Student: Here is a 75-residue minibinder with its target, the RusA-like resolvase from Tankvirus tank. How does the starting design sit?

Target: MVIEWVMWIHRANILTNNDRKHHHDKEFKAAKTALKALGGAQFRKIGRHQRVRMDVTVSYPPRIYMDAANLQATMKAYVDGMTSPSGKRDPKAGFLQDDSDKFFSGPFIEWSGWPSGREGYFAFHVKLTPLDPWERPPKPTYL

Starting design: DDDDEEVVRIAFDDPRGRVPAAVGVDGDDAEPLSVDDTARLRDAFPGGTVIDRVTRREARRAVRAARRLLRRLRR

Folding the sequences together gives this model.
């Protein structure tokens, strides 16, 4: 069944692809750890799945303008928490065997078209959709 | 570390009022709530999840308060 939830993340805790040069920054690491912890908590609620698609609709706080794709780093940390809640890779411990394409499609992130309505906060609406088991598609003709 | 330094907190919004529960996420302040304890608090406060900034002093107080609440929820 489809599962949906909402997360509110203060702008100071948003991870973007442009922040990769700050991987050793204490604040970047702290935000990453919190996102992983939240992902693990969400896994405890939704349980284990065989294969899923994740669609994310994001709303920005006032005067924030960015491409939704730049929020992949935020969702990456969150999903890492769902797949590896102990911090160690264990294919039996998380919400999926792993986050590879055979088990996980996404996250696909798009703008909601609306402001979040809450100063300083991004709103992330997450939708998790069950998928049939992965099957190898036909070989692309250009290969 | 400076008690006035800002750190990241996970909190749980409640339509009836804010209920703080914190994960201290400074790498050297490794006393955050476990994933299981965070999930229990999320279930008890269905208003949604918030990640924000607080001082280190405030985070420690919030973690202690959350742990007291979790002990009561286990009953």

Tutor: The structures and the effects on binding are all computed predictions, untested by experiment. The binder's third strand and the loop before it pair with a target strand, Thr49 and Ile51 making backbone hydrogen bonds along the target's Trp8 and His10. Binder residues Val8, Ile10 and Val25 cover the target helix around Ala34, while the binder's first helix meets it farther along, near Ala41. Salt bridges join the binder's Glu5, Asp13, Asp36 and Arg53 to the target's Lys26, Arg118, Arg44 and Glu27, respectively.

Student: What happens with V25F+D52S+R53N?

Tutor: The design ranks worse, so the start remains the running best. Originally, binder Val25 rests on the target helix, Asp52 touches target Asn13 and Tyr121, and Arg53 bonds to target Asn13 and Glu27. Asparagine cannot keep that salt bridge, but the variant has no reliable placement, and the mutations' effects cannot be separated.

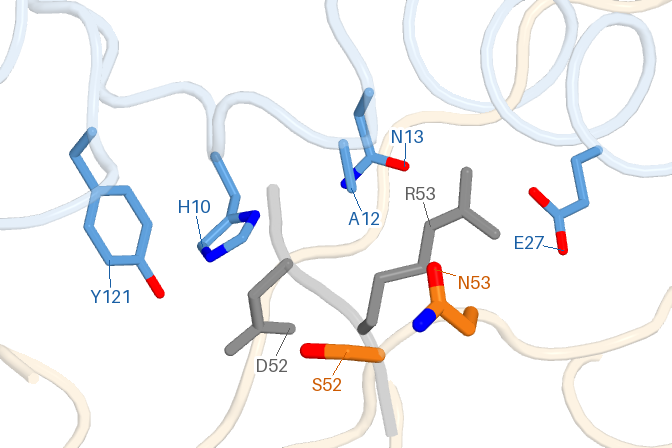
R53N and D52S are overlaid on the earlier pose near target Asn13, Glu27 and Tyr121, with old side chains gray, new ones orange and target residues blue. In every panel, a dashed line is a polar contact in that particular model; some don't hold up in repeat predictions, and the text doesn't count them.

Student: How about R42L?

Tutor: It ranks better and becomes the running best. Arg42, in the binder's first helix, hydrogen-bonds to target Gln42 but puts a positive charge beside target Lys45. Leucine instead nestles against target Ala41, and binder Arg53 gains a hydrogen bond to the backbone of target Glu27. Trading repulsion for nonpolar contact probably outweighs the lost bond.

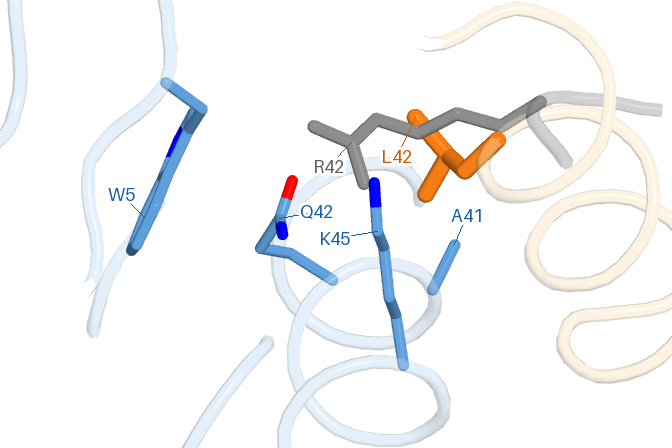
R42L is shown with target Ala41, Gln42 and Lys45.

Student: What does E5Y do?

Tutor: That design ranks far worse, and Glu5 stays. This binder loop residue forms a salt bridge with target Lys26, which a bulky, neutral tyrosine cannot reproduce. The charge pair may be an important anchor, though the variant's position is too uncertain to describe new contacts.

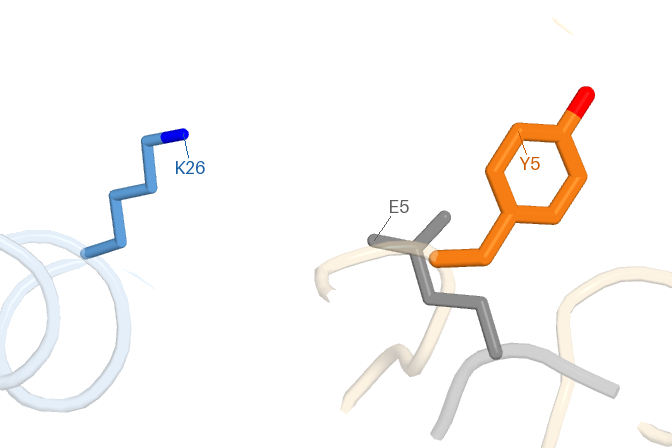
E5Y appears beside target Lys26.

Student: And R18I+L42A?

Tutor: The pair ranks worse and is dropped. Position 18, in the binder's second strand, has no consistent target contact with either side chain. At binder position 42, alanine gives up leucine's packing against target Ala41 and only grazes Lys45. It may be too short, although R18I could also contribute.

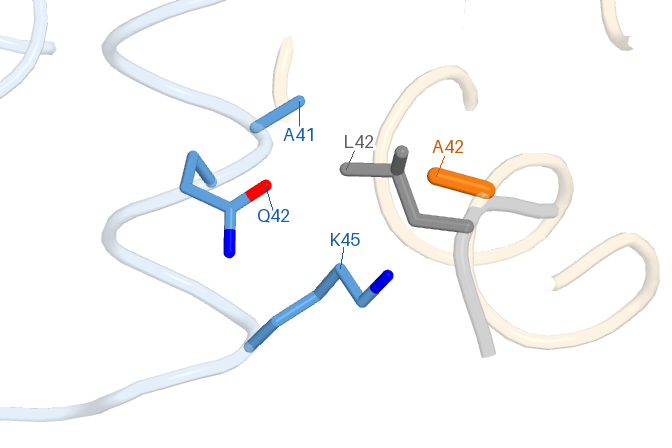
L42A is drawn with target Ala41, Gln42 and Lys45.

Student: How does T49P+T55P fare?

Tutor: It ranks better, and both prolines carry forward. In the running best, binder Thr49 makes backbone hydrogen bonds with target Val6 and Trp8 and touches Leu38. Proline keeps the Trp8 and Leu38 contacts, loses the Val6 bond and adds packing against target Met7. Binder Asp52 also loses a hydrogen bond to target Tyr121, while position 55, in the third strand, stays without a lasting contact. Extra packing or a stiffer backbone could explain the gain, but neither proline is tested alone.

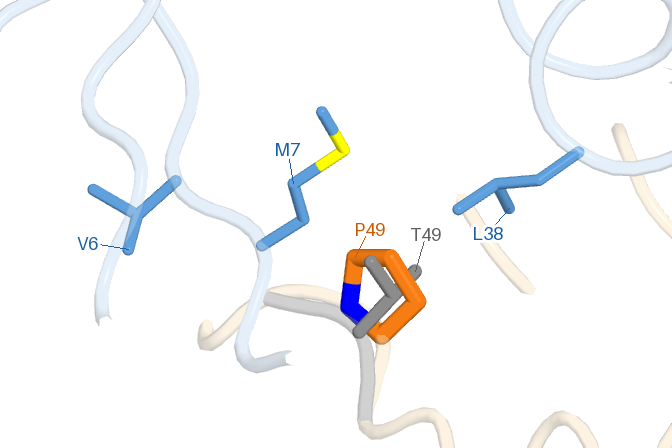
T49P is shown among target Val6, Met7 and Leu38.

Student: What about V35P+I51L+A62S?

Tutor: This design ranks better and takes over as the running best. Binder Leu51 preserves the strand pairing, while its packing shifts from target Ile9, Asn13 and Leu38 to Ile9, Ala34 and Leu35. In the binder's first helix, Pro35 touches target Ala41 and Arg44 more lightly than valine does, Asp36 gains packing against Arg44, and Ala39 loses it against Ala41. Position 62, in the second helix, has no regular contact before or after. Leucine's shape may suit the nonpolar groove between the target's strand and helix, but the credit belongs to the set.

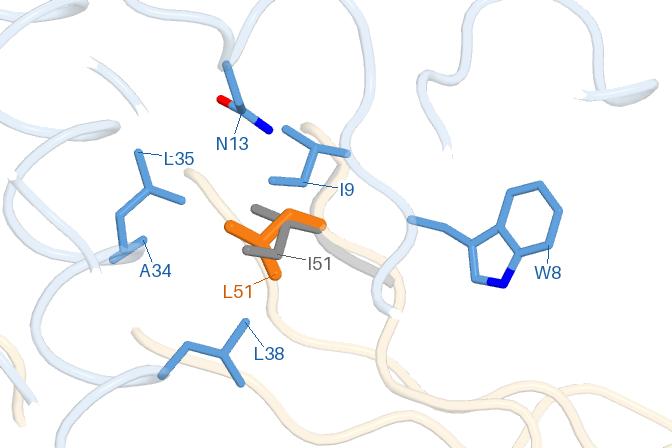
I51L is drawn amid target Trp8, Ile9, Asn13, Ala34, Leu35 and Leu38.

Student: What comes of I10A+A39H+D52L?

Tutor: It ranks far worse and is discarded. Beforehand, the binder's Ile10 lies against target Leu38, Ala39 against target Arg44, and Asp52 against target Asn13 and Tyr121. Alanine could leave a gap, histidine could crowd the helices, and leucine could be ill suited to polar surroundings. With no dependable pose, these remain guesses.

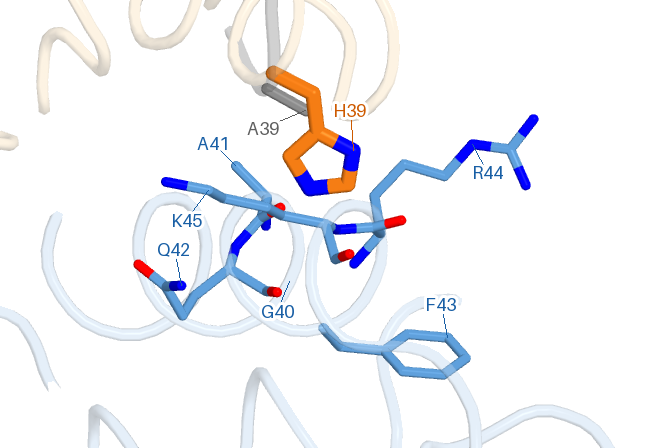
A39H is overlaid on the earlier pose, along target residues Gly40 to Lys45.

Student: And E5M+D43R+G48Q?

Tutor: Together they rank worse, so none is kept. Binder Met5 still touches target Lys26, but without a salt bridge. In the binder's first helix, Asp43 pairs with target Lys45; arginine keeps contact and bonds to the backbone of target Arg44, but reverses the charge. Binder loop residue Gly48 only brushes target Val6, whereas glutamine packs against Val6 and Trp8 and hydrogen-bonds to the latter, as binder Gly47 loses its own bond there. The added contacts apparently fail to repay the lost charge pairs.

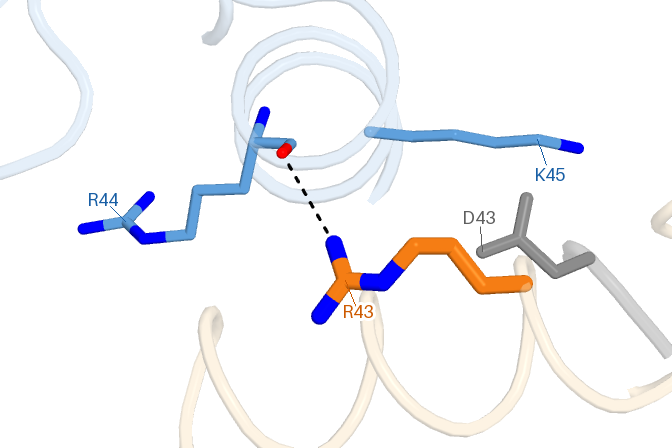
D43R appears with target Arg44 and Lys45.

Student: Where does T38V land?

Tutor: It ranks about the same, and the binder keeps Thr38. Both side chains sit against target Ala41 from the first helix. Their shapes are similar, so threonine's hydroxyl seems to matter little here.

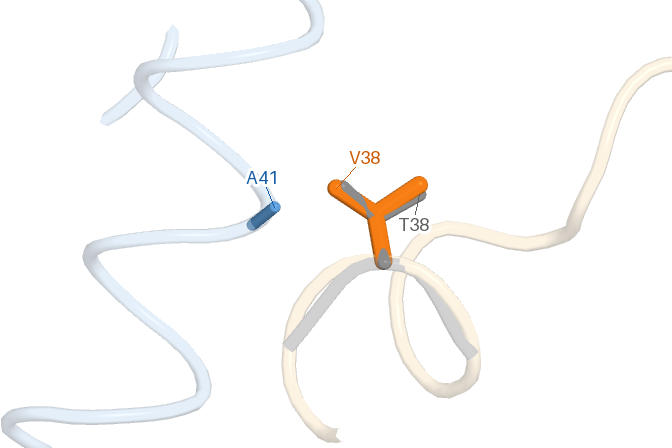
T38V is shown next to target Ala41.

Student: What happens with V8N+V25K+R53N?

Tutor: The design ranks worse, leaving the running best unchanged. In the binder's first strand, Asn8 hydrogen-bonds to target Asn13 but loses valine's contact with Ala30. Binder Lys25, like the valine it replaces, only skims the target helix. Binder Asn53 still bonds to target Asn13 but no longer reaches Glu27, and binder Asp52 loses its backbone bond to Asn13. Reduced nonpolar cover and shorter reach are both plausible causes.

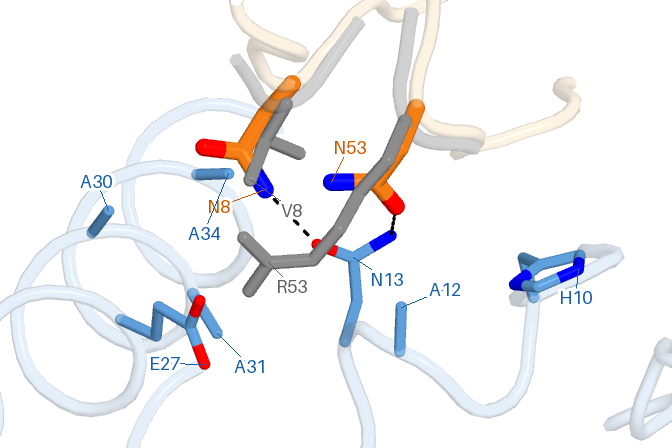
V8N and R53N are drawn with target Asn13, Glu27, Ala30 and Ala34.

Student: How about I10Q+D13Q+P35I?

Tutor: That combination ranks far worse and is set aside. In the binder's first strand, it makes the contact with target Leu38 polar and removes the charge that pairs with target Arg118. It also replaces binder Pro35, which lightly meets target Ala41 and Arg44. Any of these might matter, since the variant cannot be placed with confidence.

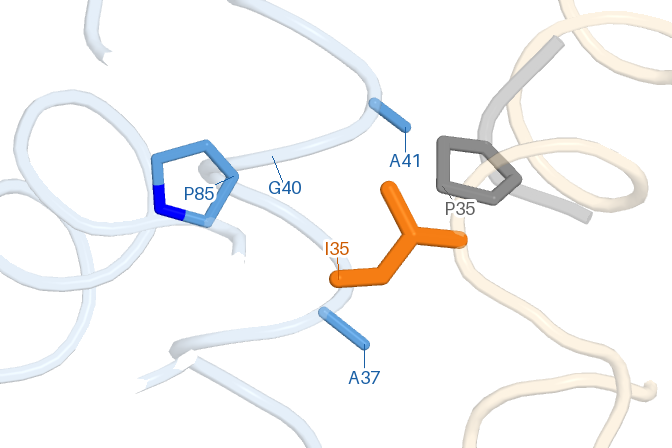
P35I is shown near target Ala37, Gly40, Ala41 and Pro85.

Student: What does A30L+L42F do?

Tutor: It ranks worse, and neither mutation stays. Binder loop position 30 goes from no stable contact to brushing target Thr33, Ala34 and Ala37. Binder Phe42 retains leucine's contacts with target Ala41 and Gln42 and adds Lys45, but the binder's Asp36 and Asp43 lose packing against target Arg44 and Lys45. The larger ring may unsettle its neighbors, though its effect is not isolated.

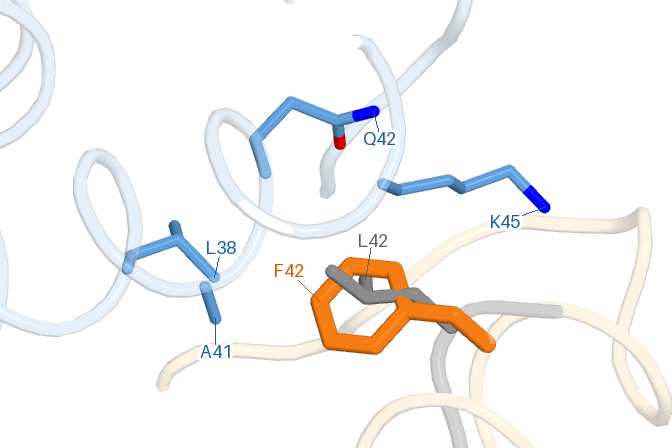
L42F appears among target Leu38, Ala41, Gln42 and Lys45.

Student: And R18E+L42F+L51R?

Tutor: This one ranks far worse and is not retained. Glutamate ought to relieve the repulsion between binder Arg18 and target Arg118, while phenylalanine again enlarges position 42. Arginine, however, puts a charge where binder Leu51 fits against target Ile9, Ala34 and Leu35. Burying that charge is a likely cost, but there is no trustworthy pose to confirm it.

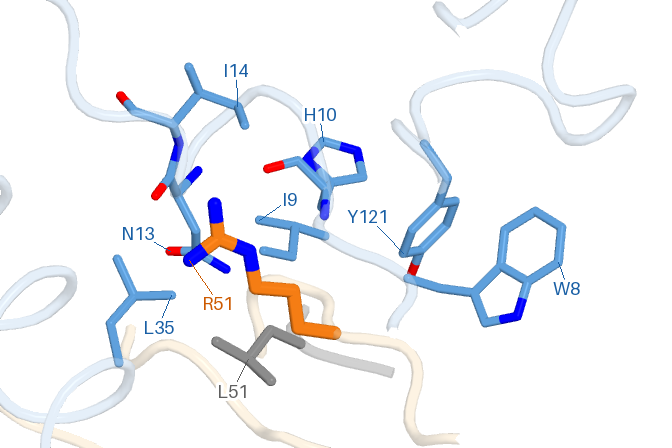
L51R is overlaid on the earlier pose near target Trp8, Ile9, His10 and Leu35.

Student: How does V25I+R53G fare?

Tutor: It ranks far worse, so the running best stands. Binder position 25 has only glancing contact either way. Glycine removes the hydrogen bonds from binder Arg53 to target Asn13 and Glu27, and the binder's Leu51 and Asp52 also lose their backbone bonds to Asn13. This suggests that arginine helps hold that end of the strand in place, where flexible glycine cannot.

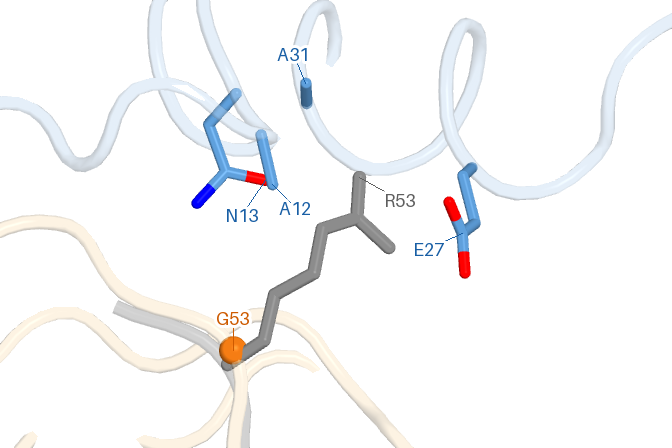
R53G is drawn with target Ala12, Asn13, Glu27 and Ala31.

Student: What about L42K?

Tutor: The design ranks far worse, and leucine stays. Binder Lys42 touches target Gln42 but loses Ala41. Elsewhere, binder Ala39 picks up target Ala41, and binder Gly47 loses its bond to target Trp8. As with the original arginine, a positive charge near target Lys45 probably suits this site poorly.

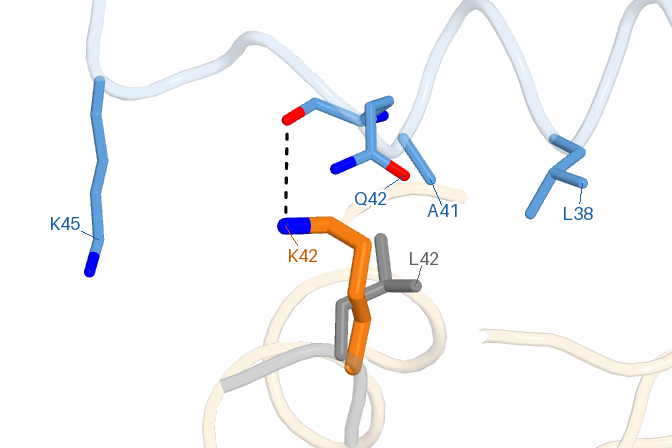
L42K is shown with target Leu38, Ala41, Gln42 and Lys45.

Student: And I10Y+D28T+L42T?

Tutor: It ranks far worse and is dropped. Binder Tyr10 meets target Leu38 just as isoleucine does, and loop position 28 makes no persistent contact in either form. Binder Thr42 leaves target Ala41 and Gln42 for Lys45, while the binder's Asp36, Asp43 and Ala39 lose packing along target Arg44 and Lys45. Binder Asp52 and Arg53 gain contacts with target Tyr121 and Ala12, but a looser first helix may outweigh them.

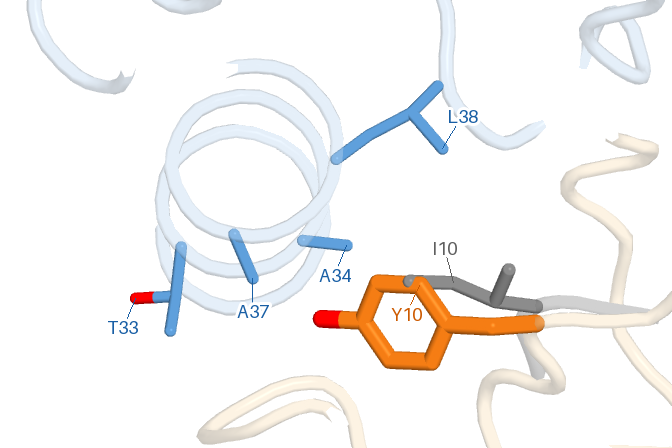
I10Y appears beside target Thr33, Ala34, Ala37 and Leu38.

Student: Which design is best overall?

Tutor: The one carrying V35P+R42L+T49P+I51L+T55P+A62S. It ranks far better than the start, and its interface is predicted with confidence.

Final design: DDDDEEVVRIAFDDPRGRVPAAVGVDGDDAEPLSPDDTARLLDAFPGGPVLDRVPRREARRSVRAARRLLRRLRR

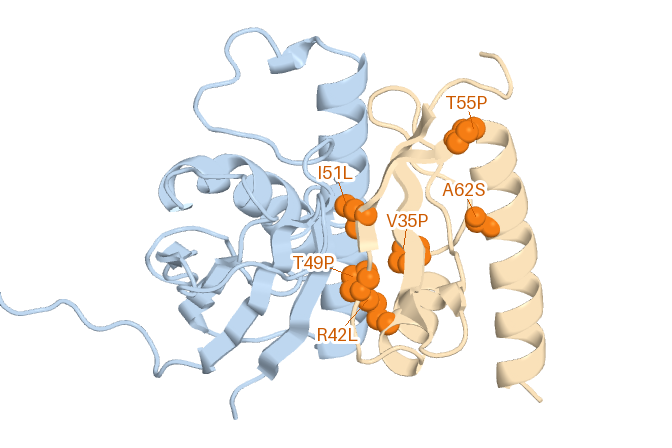
The whole final complex shows the target in pale blue and the binder in pale orange, with side chains that differ from the start as orange spheres.

Student: What does this target want from a binder?

Tutor: The predictions favor backbone pairing with target Trp8 and His10, flanked by nonpolar side chains. On the binder, that means Pro49 against target Met7 and Leu38, Leu51 between strand and helix, and Val8 and Ile10 over the helix, although the evidence for each comes from combined mutations. Binder position 42 is clearer: leucine against target Ala41 beats either arginine or lysine. Position 38 accepts threonine or valine.

Around that core, they favor the binder's acidic Glu5, Asp13, Asp36 and Asp43 facing the target's Lys26, Arg118, Arg44 and Lys45, with only Glu5 probed alone. They also favor the long, polar Arg53 reaching target Asn13 and Glu27. They argue against positive charge at binder positions 42 or 51, shortening Arg53, making Ile10 small or polar, and giving up salt bridges merely to add contacts.